The target is SigV, an RNA polymerase sigma factor from Bacillaceae, and the sequence used here may represent just one of its domains. The binder is an antibody Fv with a heavy and a light chain.

Target sequence: MELQELVHRAKKGDEAAFYDLMQLHKVRLYRIALSYLKNSEDAVEALQEVTYRAFRSIRRVKEPQYFTTWLTRILINYCNDELKKRKRILVSDDLIS

Starting antibody: VH: QVQLVQSGAEVKKPGASVKVSCKASGYPFIALLLHWVRQAPGQGLEWIGKIFLLLDFIHFNQKFEDRATLTVDRSTSTVYMELSSLRSEDTAVYYCAKQRFRVLDYWGQGTTVTVSS VL: DIQMTQSPSSLSASVGDRVTITCRTSGNIYNRLAWYQQKPGKAPKLLIYNANNLADAVPSRFSGSGSGTDYTLTISSLQPEDFATYYCQHHYTPPRTFGGGTKVEIK

Structure prediction before any mutation:
Amino acid sequence: MELQELVHRAKKGDEAAFYDLMQLHKVRLYRIALSYLKNSEDAVEALQEVTYRAFRSIRRVKEPQYFTTWLTRILINYCNDELKKRKRILVSDDLIS
Amino acid sequence: QVQLVQSGAEVKKPGASVKVSCKASGYPFIALLLHWVRQAPGQGLEWIGKIFLLLDFIHFNQKFEDRATLTVDRSTSTVYMELSSLRSEDTAVYYCAKQRFRVLDYWGQGTTVTVSS
Amino acid sequence: DIQMTQSPSSLSASVGDRVTITCRTSGNIYNRLAWYQQKPGKAPKLLIYNANNLADAVPSRFSGSGSGTDYTLTISSLQPEDFATYYCQHHYTPPRTFGGGTKVEIK
Repeated sequence: MELQELVHRAKKGDEAAFYDLMQLHKVRLYRIALSYLKNSEDAVEALQEVTYRAFRSIRRVKEPQYFTTWLTRILINYCNDELKKRKRILVSDDLIS
Repeated sequence: QVQLVQSGAEVKKPGASVKVSCKASGYPFIALLLHWVRQAPGQGLEWIGKIFLLLDFIHFNQKFEDRATLTVDRSTSTVYMELSSLRSEDTAVYYCAKQRFRVLDYWGQGTTVTVSS
Repeated sequence: DIQMTQSPSSLSASVGDRVTITCRTSGNIYNRLAWYQQKPGKAPKLLIYNANNLADAVPSRFSGSGSGTDYTLTISSLQPEDFATYYCQHHYTPPRTFGGGTKVEIK
């Protein structure tokens, strides 16, 4: 199934097409998430959240060829936000101990 | 509105299997990360395992790994938890619960499973 | 596996009392701790996530604190609807173990 056809169908609300899009990207997304977060549970959470955000927002993808970049940006933004939260927790623990 | 609706109460004999369903609505099913938790009469909460449909990631508490199975029917937005080789100590209320932000924010109503001779 | 030790196992209190429940973990969970409230015959309800964040629609009399291996749930002024069992749970590494629970009873 061509990526562009899947994006077109998913933008119209075809959940099976959206599922197939995510299946095509899951390994790449997981590897990226794991490289940022260094924890498999955090990487799974990242993919769960990215999937949710992408499902809600896929209609905003202007052209099908931008889908992969758009999806990857959602993931990287999530991972950066999580790393920022970790820095705040580490500073707090250092100050307490 | 997120809803998790579970199948009805079950009475089983030792050695049998039980299959509890959890139907999700009000949330994209593909993004569902679903946990199973049980509570024996008068006892605390015990985590059984979880499934993330997208990745086919299933993780069980080691205690249940030999006897528990999670399966999915996407056409009905339903997750099934099957527990085999039932014993009397498996008598409990079984809950499904949805994860978001690493926590269990929505819970099913519970399914009472009674294992007795 | 990270063990969760919750104390006390039960307590008796009056409406208006300040109530404190503790949860100790066998290893650092980096504030990945949730608190749940459960009333008889009902499913648990999320109160606190990430140690100190109130879930939606949870009254401000509930608060969470702690870090590392020692965490606390506080109810600043106990209300009649707060008589329930409270559970901590970590969400750091599998398995996601629960504490043994704290039953808060009317005095």

The site is helical. It includes an acidic stretch (Glu41, Asp42, Glu45 and Glu49), with Val44, Leu47 and Gln48 in its midst, and aromatic and greasy residues such as Phe18, Tyr19, Met22, Tyr52 and Phe55. All structures and outcomes here are computed, and none has been measured in the lab.

Numbering runs sequentially along each chain, not by an antibody scheme. Antibody residues are marked heavy or light, and unmarked residues belong to the target. Each mutant is compared with the parent sequence, meaning the best design so far.

What does heavy D56G + R100G do? Heavy Asp56 only grazes Lys26, while heavy Arg100 forms a salt bridge with Glu49 and rests against Tyr52.

Prediction: The pair is expected to be tolerated, and the parent sequence stays. Neither glycine makes a substantial contact, but heavy Arg102 picks up a salt bridge with Glu45, which may offset the loss.

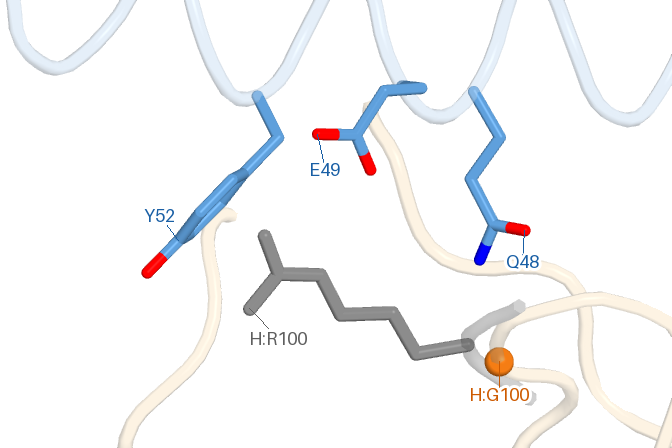
Heavy R100G with Gln48, Glu49 and Tyr52; close-ups show the old side chain in gray, the new one in orange and target residues in blue. Here and below, any dashes link polar atoms that lie close in one sampled model; the text goes by what most predictions agree on, which may be fewer bonds.

How about light T93V? Light Thr93, in CDR-L3, has no lasting contact with the target.

Prediction: Binding is expected to stay about the same. Valine makes no contact either, so trading a hydroxyl for a methyl probably goes unnoticed.

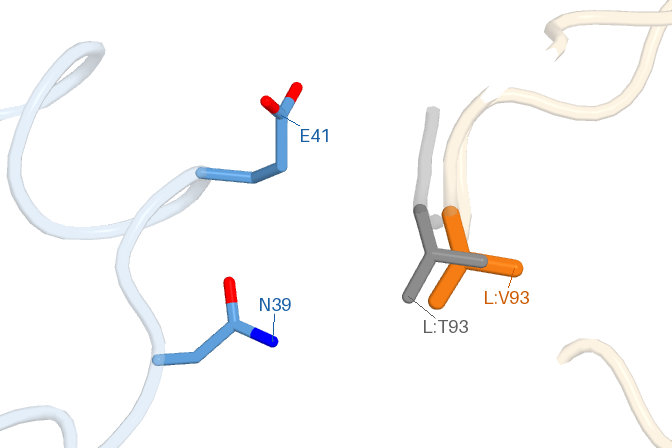
Light T93V with Asn39 and Glu41.

What happens with heavy L33E? Heavy Leu33, in CDR-H1, lies against Gln48.

Prediction: The replacement is predicted to be tolerated, without a gain. Glutamate still meets Gln48 but brings a negative charge close to Glu41. The contacts do not explain why that costs so little.

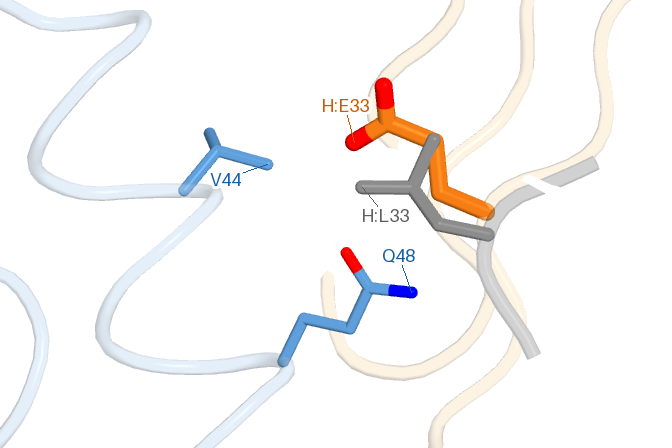
Heavy L33E with Val44 and Gln48.

Does light N28H matter? Light Asn28 sits in CDR-L1, with no steady hold on the target.

Prediction: No real change is expected. Histidine also stays out of contact, which is the likely reason.

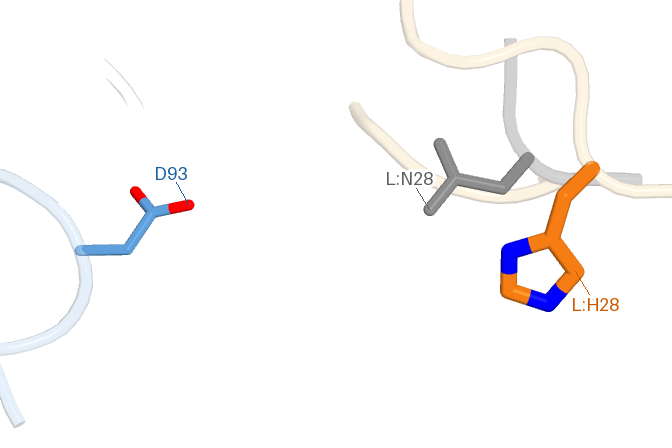
Light N28H with Asp93.

What comes of heavy F52I + Q99N + R100K? Heavy Phe52 covers Val44, Leu47 and Gln48, heavy Gln99 hydrogen-bonds to Glu45, and heavy Arg100 engages Glu49 and Tyr52.

Prediction: This mutant is predicted to bind about as well as the parent sequence. Isoleucine keeps only Val44, and lysine merely brushes Glu45. Asparagine, however, hydrogen-bonds to both Glu45 and Gln48, and heavy Phe101 settles against Glu49, so gains and losses may cancel.

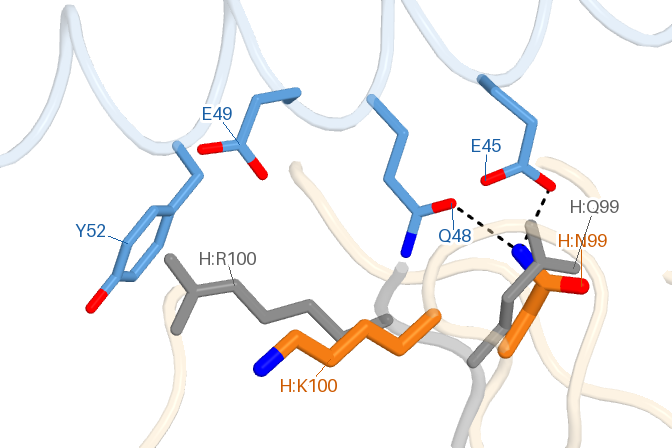
Heavy Q99N and R100K with Glu45, Gln48, Glu49 and Tyr52.

What about heavy L33I? The leucine's partner is again Gln48.

Prediction: The replacement is expected to be neutral. Isoleucine keeps that contact and adds none, as one might expect from moving the branch in a side chain of the same size.

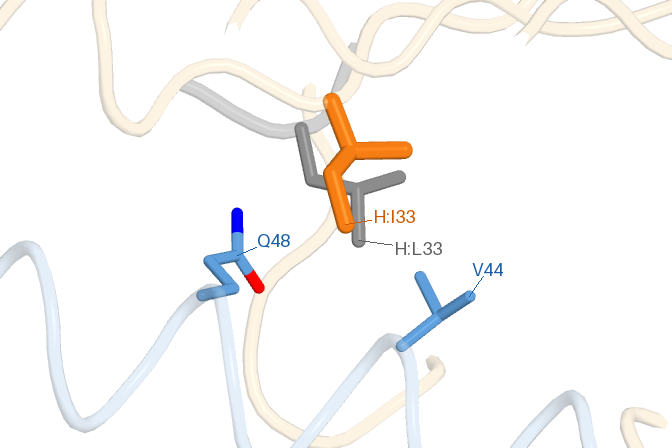
Heavy L33I with Val44 and Gln48.

How does heavy I30Y + light P94I fare? Heavy Ile30 nestles among Phe18, Tyr19 and Met22, and light Pro94 leans on Glu41.

Prediction: The pair is expected to hurt and is dropped. The new isoleucine still touches Glu41, but the tyrosine keeps only Tyr19, and heavy Ala31 loses Tyr52. A ring may fit this hydrophobic patch poorly, although the loss of the rigid proline could also contribute.

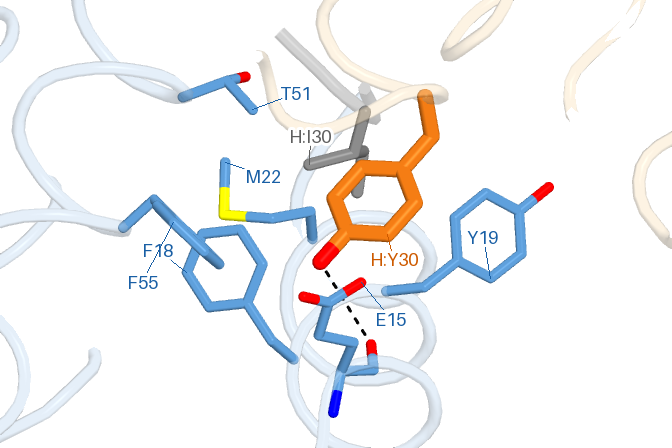
Heavy I30Y with Glu15, Phe18, Tyr19, Met22, Thr51 and Phe55.

What is the effect of heavy K50I + F52V + L55W? All are in CDR-H2. Heavy Lys50 forms a salt bridge with Glu41, heavy Phe52 spans Val44, Leu47 and Gln48, and heavy Leu55 meets Lys26, Tyr30 and Leu47.

Prediction: The mutant is predicted to bind worse. Tryptophan keeps the leucine's partners, but isoleucine loses the target and valine hardly reaches Val44. Giving up a charge pair and a broad packing surface together is the likely cost.

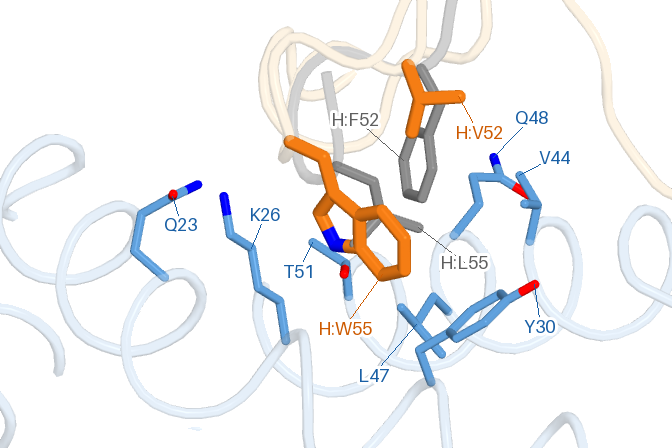
Heavy L55W and F52V with Gln23, Lys26, Tyr30, Val44, Leu47, Gln48 and Thr51.

Where does heavy L33G + light P94R lead? The old residues rest on Gln48 and Glu41, respectively.

Prediction: This combination is predicted to be damaging, even though the arginine gains a salt bridge with Glu41. Glycine scarcely touches Gln48, and the space it leaves may outweigh the new charge pair. The two effects cannot be separated here.

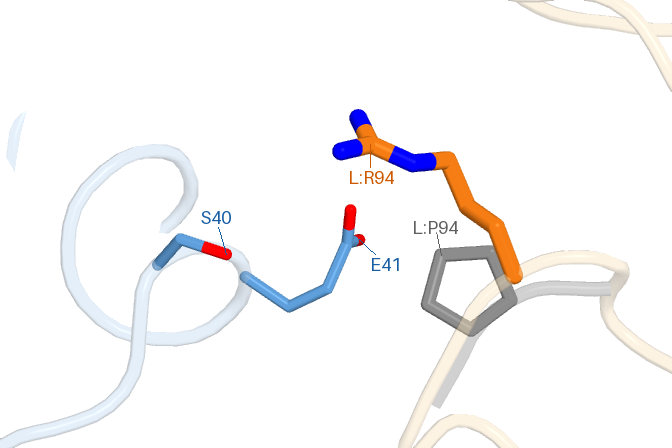
Light P94R with Ser40 and Glu41.

What does heavy L33M + F101R do? Heavy Leu33 contacts Gln48, and heavy Phe101, in CDR-H3, hydrogen-bonds to Glu45 through its backbone.

Prediction: The pair is expected to help, and it becomes the parent sequence. Methionine reaches Val44 as well as Gln48, while arginine only skims Gln48 and Glu49. Heavy His59 also gains a hydrogen bond to Glu41, though heavy Ile30 loses Met22. A flexible hydrophobic chain may fill the space better, and positive charge may suit the acidic surroundings, but neither replacement is tested alone.

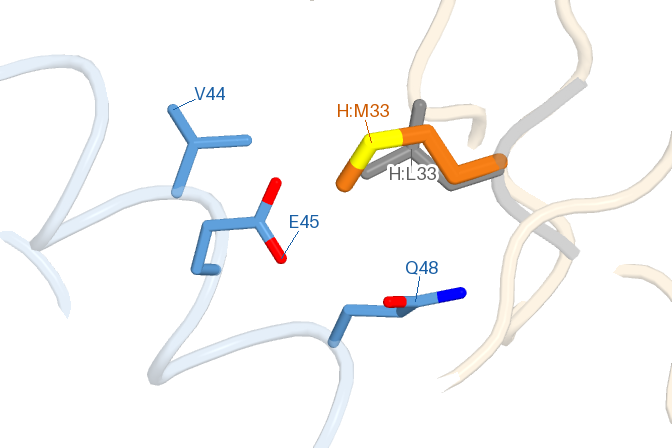
Heavy L33M with Val44, Glu45 and Gln48.

What happens with heavy F52L on its own? The ring of heavy Phe52 lies across Val44, Leu47 and Gln48.

Prediction: Leucine is predicted to bind worse. It retains only Gln48, and heavy Leu54 loses its packing against Gln23. The ring probably covers this surface in a way that smaller side chains cannot. Isoleucine was tolerated earlier, but it came with other replacements that may have compensated.

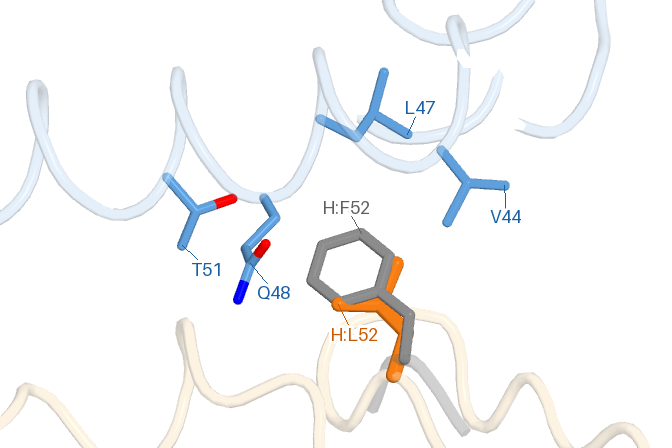
Heavy F52L with Val44, Leu47, Gln48 and Thr51.

And heavy F57Y? Heavy Phe57, in CDR-H2, sits against Glu41 and Val44.

Prediction: The replacement is predicted to be advantageous and is carried forward. Tyrosine keeps Val44 and hydrogen-bonds to Glu41. The added hydroxyl likely gives the carboxylate a polar partner while the ring goes on covering the valine.

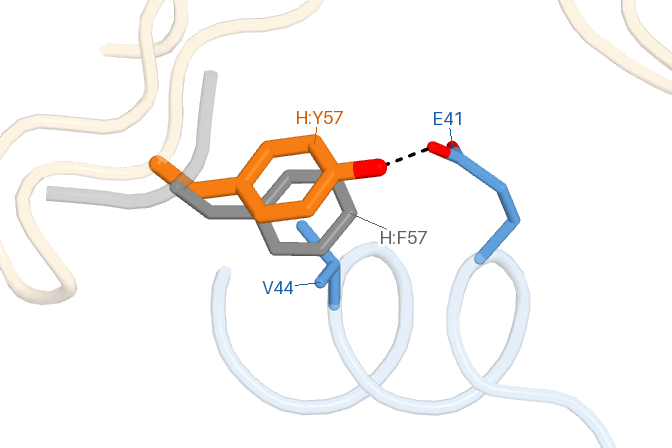
Heavy F57Y with Glu41 and Val44.

How does heavy L54F + Y57L + R101K compare? Heavy Leu54 lies against Met22, Gln23 and Lys26, with backbone hydrogen bonds to the last two. Heavy Tyr57 holds Glu41 and Val44, and heavy Arg101 grazes Gln48 and Glu49.

Prediction: These replacements are expected to hurt. Phenylalanine reaches Leu47 but loses the backbone bond to Lys26, leucine cannot hydrogen-bond to Glu41, and lysine makes a backbone bond to Glu45. Salt bridges to Glu45 from heavy Lys50 and light Arg96 also disappear. The lost Glu41 bond is a plausible contributor, given the previous mutant.

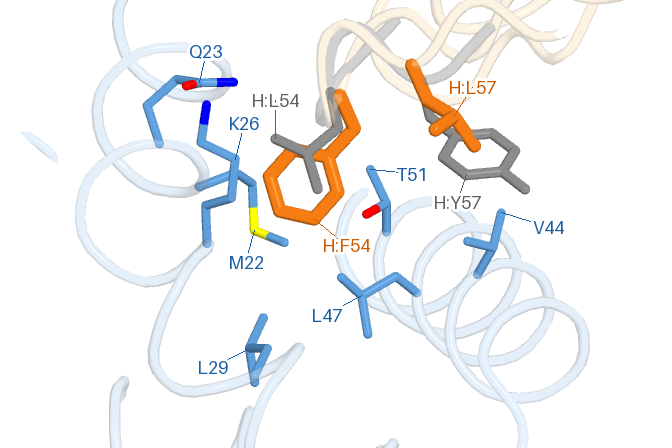
Heavy L54F and Y57L with Met22, Gln23, Lys26, Leu29, Val44, Leu47 and Thr51.

What about light H91Y? Light His91, in CDR-L3, makes no consistent target contact.

Prediction: Little difference is expected. Tyrosine does not engage the target either, and light Arg96 loses its salt bridge with Glu45 at no apparent cost.

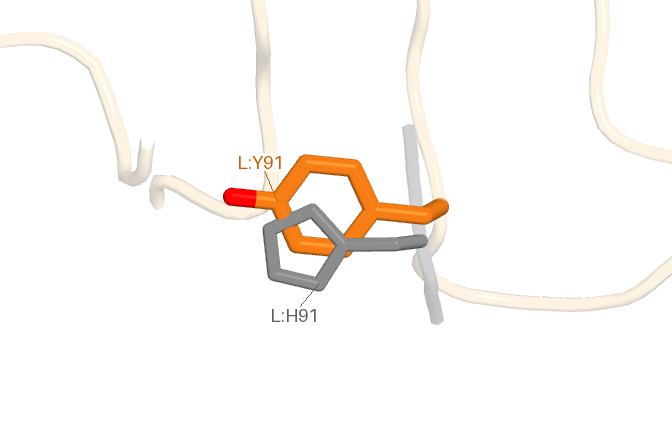
Light H91Y, with no target residue near enough to draw.

What comes of light Y30F + N31S + P94M? Light Tyr30 rests on Ile89, light Asn31 just brushes it, and light Pro94 touches Glu41.

Prediction: The set is predicted to be tolerated but is not kept. Phenylalanine and methionine preserve the old contacts, and serine makes none. Light Arg32 loses its salt bridge with Asp42 but also escapes the like charge of Arg86, perhaps an even trade.

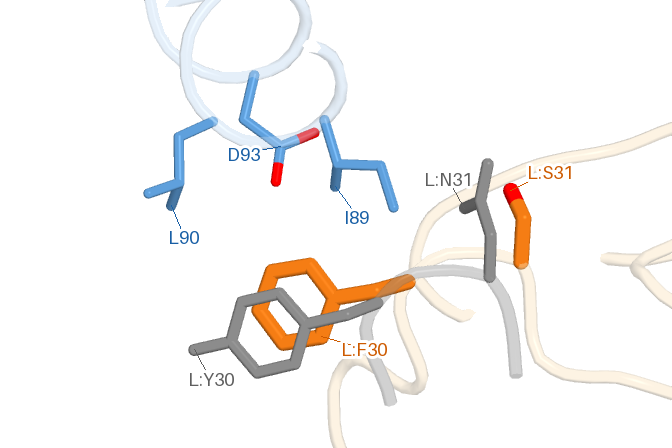
Light Y30F and N31S with Ile89, Leu90 and Asp93.

How does heavy P28V + Q99S + V103I fare? Heavy Pro28 lies against Phe55, heavy Gln99 hydrogen-bonds to Glu45, and heavy Val103 has no steady partner.

Prediction: This mutant is predicted to bind better and takes over as the parent sequence. Valine keeps Phe55, serine makes a backbone hydrogen bond to Gln48, and isoleucine stays out of contact. Heavy Met33, Leu55 and Arg101 gain packing against Val44, Tyr30 and Glu49, respectively, while a few other contacts fade. The loops may be seating differently, and no single replacement can take the credit.

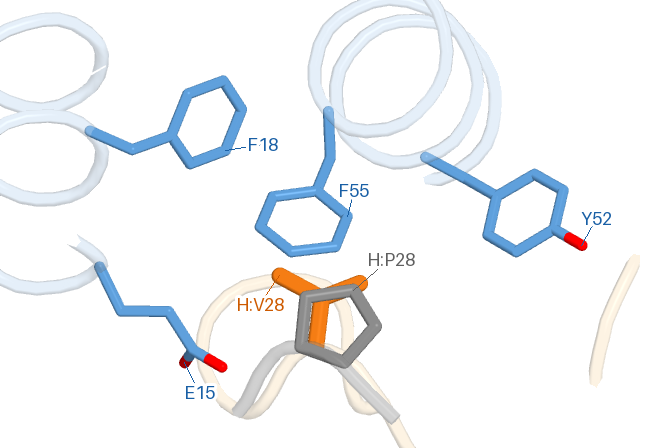
Heavy P28V with Glu15, Phe18, Tyr52 and Phe55.

What is the effect of heavy F52P + L55Y + R102N? Heavy Phe52 covers Val44, Leu47 and Gln48, and heavy Leu55 meets Lys26, Tyr30 and Leu47. Heavy Arg102 forms a salt bridge with Asp42, and it both lies against Glu45 and bonds to it through the backbone.

Prediction: The combination is predicted to be severely damaging. Tyrosine keeps the leucine's partners, but proline holds only Val44, and asparagine hardly reaches Glu41 and Glu45. Heavy Tyr57 and His59 also lose their hydrogen bonds to Glu41. Removing the ring and the positive charge together probably undermines the center of the interface.

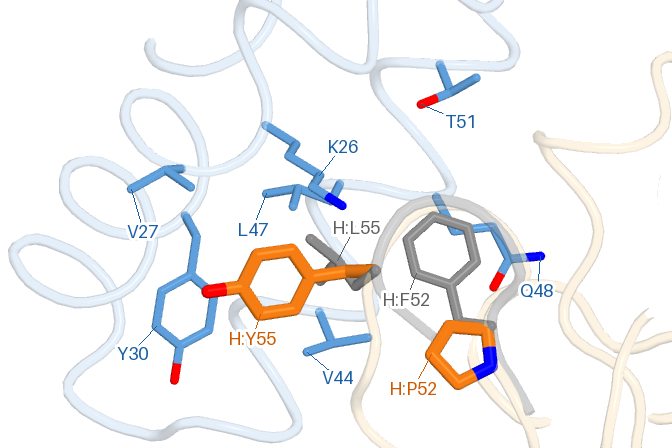
Heavy L55Y and F52P with Lys26, Val27, Tyr30, Val44, Leu47, Gln48 and Thr51.

What does heavy A31M + light R32T do? Heavy Ala31 touches Thr51 and bonds to Gln48 through its backbone, while light Arg32 now only grazes Ile89.

Prediction: Binding is expected to be roughly unchanged, so the parent sequence stays. Methionine keeps the alanine's contacts and adds Tyr52, but heavy Tyr27 loses that same residue, suggesting an exchange with no net gain. Threonine makes no steady contact.

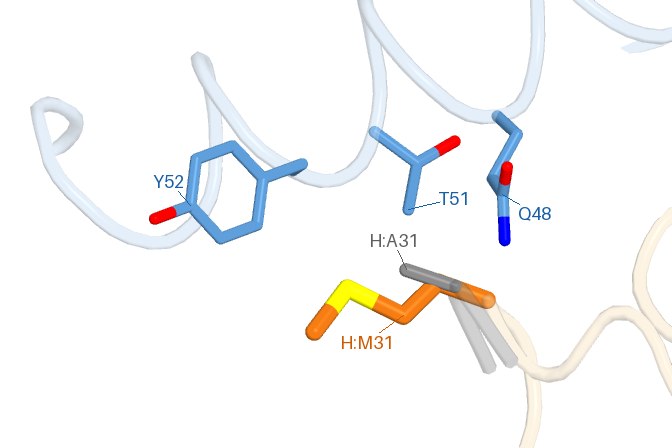
Heavy A31M with Gln48, Thr51 and Tyr52.

The best design overall carries heavy P28V + L33M + F57Y + Q99S + F101R + V103I with the original light chain. It is predicted to bind much better than the starting antibody, and its interface is modelled with confidence.

Final antibody: VH: QVQLVQSGAEVKKPGASVKVSCKASGYVFIALMLHWVRQAPGQGLEWIGKIFLLLDYIHFNQKFEDRATLTVDRSTSTVYMELSSLRSEDTAVYYCAKSRRRILDYWGQGTTVTVSS VL: DIQMTQSPSSLSASVGDRVTITCRTSGNIYNRLAWYQQKPGKAPKLLIYNANNLADAVPSRFSGSGSGTDYTLTISSLQPEDFATYYCQHHYTPPRTFGGGTKVEIK

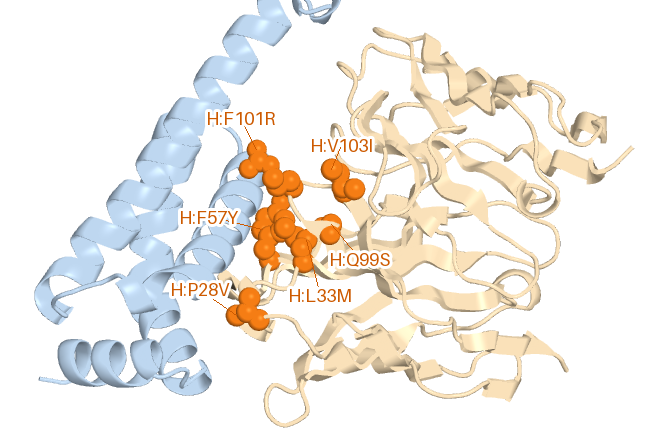
The whole final complex, with the target in pale blue, the antibody in pale orange and side chains that differ from the start as orange spheres.

The predictions favor an interface carried by the heavy chain, with hydrophobic cover over Val44, Leu47 and Gln48. That means a phenylalanine at heavy 52 and, in the best design, a methionine at heavy 33. Beside them, heavy 57 does best as tyrosine, whose ring meets Val44 while it hydrogen-bonds to Glu41. Aliphatic side chains at heavy 28, 30, 54 and 55 cover the surrounding patches, and heavy 31 and 99 bond to Gln48 through their backbones.

Along the acidic stretch, the favored design supplies positive charge. Heavy Lys50 pairs with Glu41 and Glu45, heavy Arg101 with Glu49 and Glu82, and heavy Arg102 with Asp42. Not every salt bridge appears to count equally: heavy Arg100 can be replaced with little predicted effect, and a new bridge from light 94 does not rescue its mutant.

The clearest thing to avoid is shrinking heavy Phe52 without compensation. The predictions also caution against tyrosine at heavy 30, glycine at heavy 33, and stripping the charge from heavy 50 or 102, though each of these is seen only in combination. The light-chain positions tried at the rim offer little predicted gain.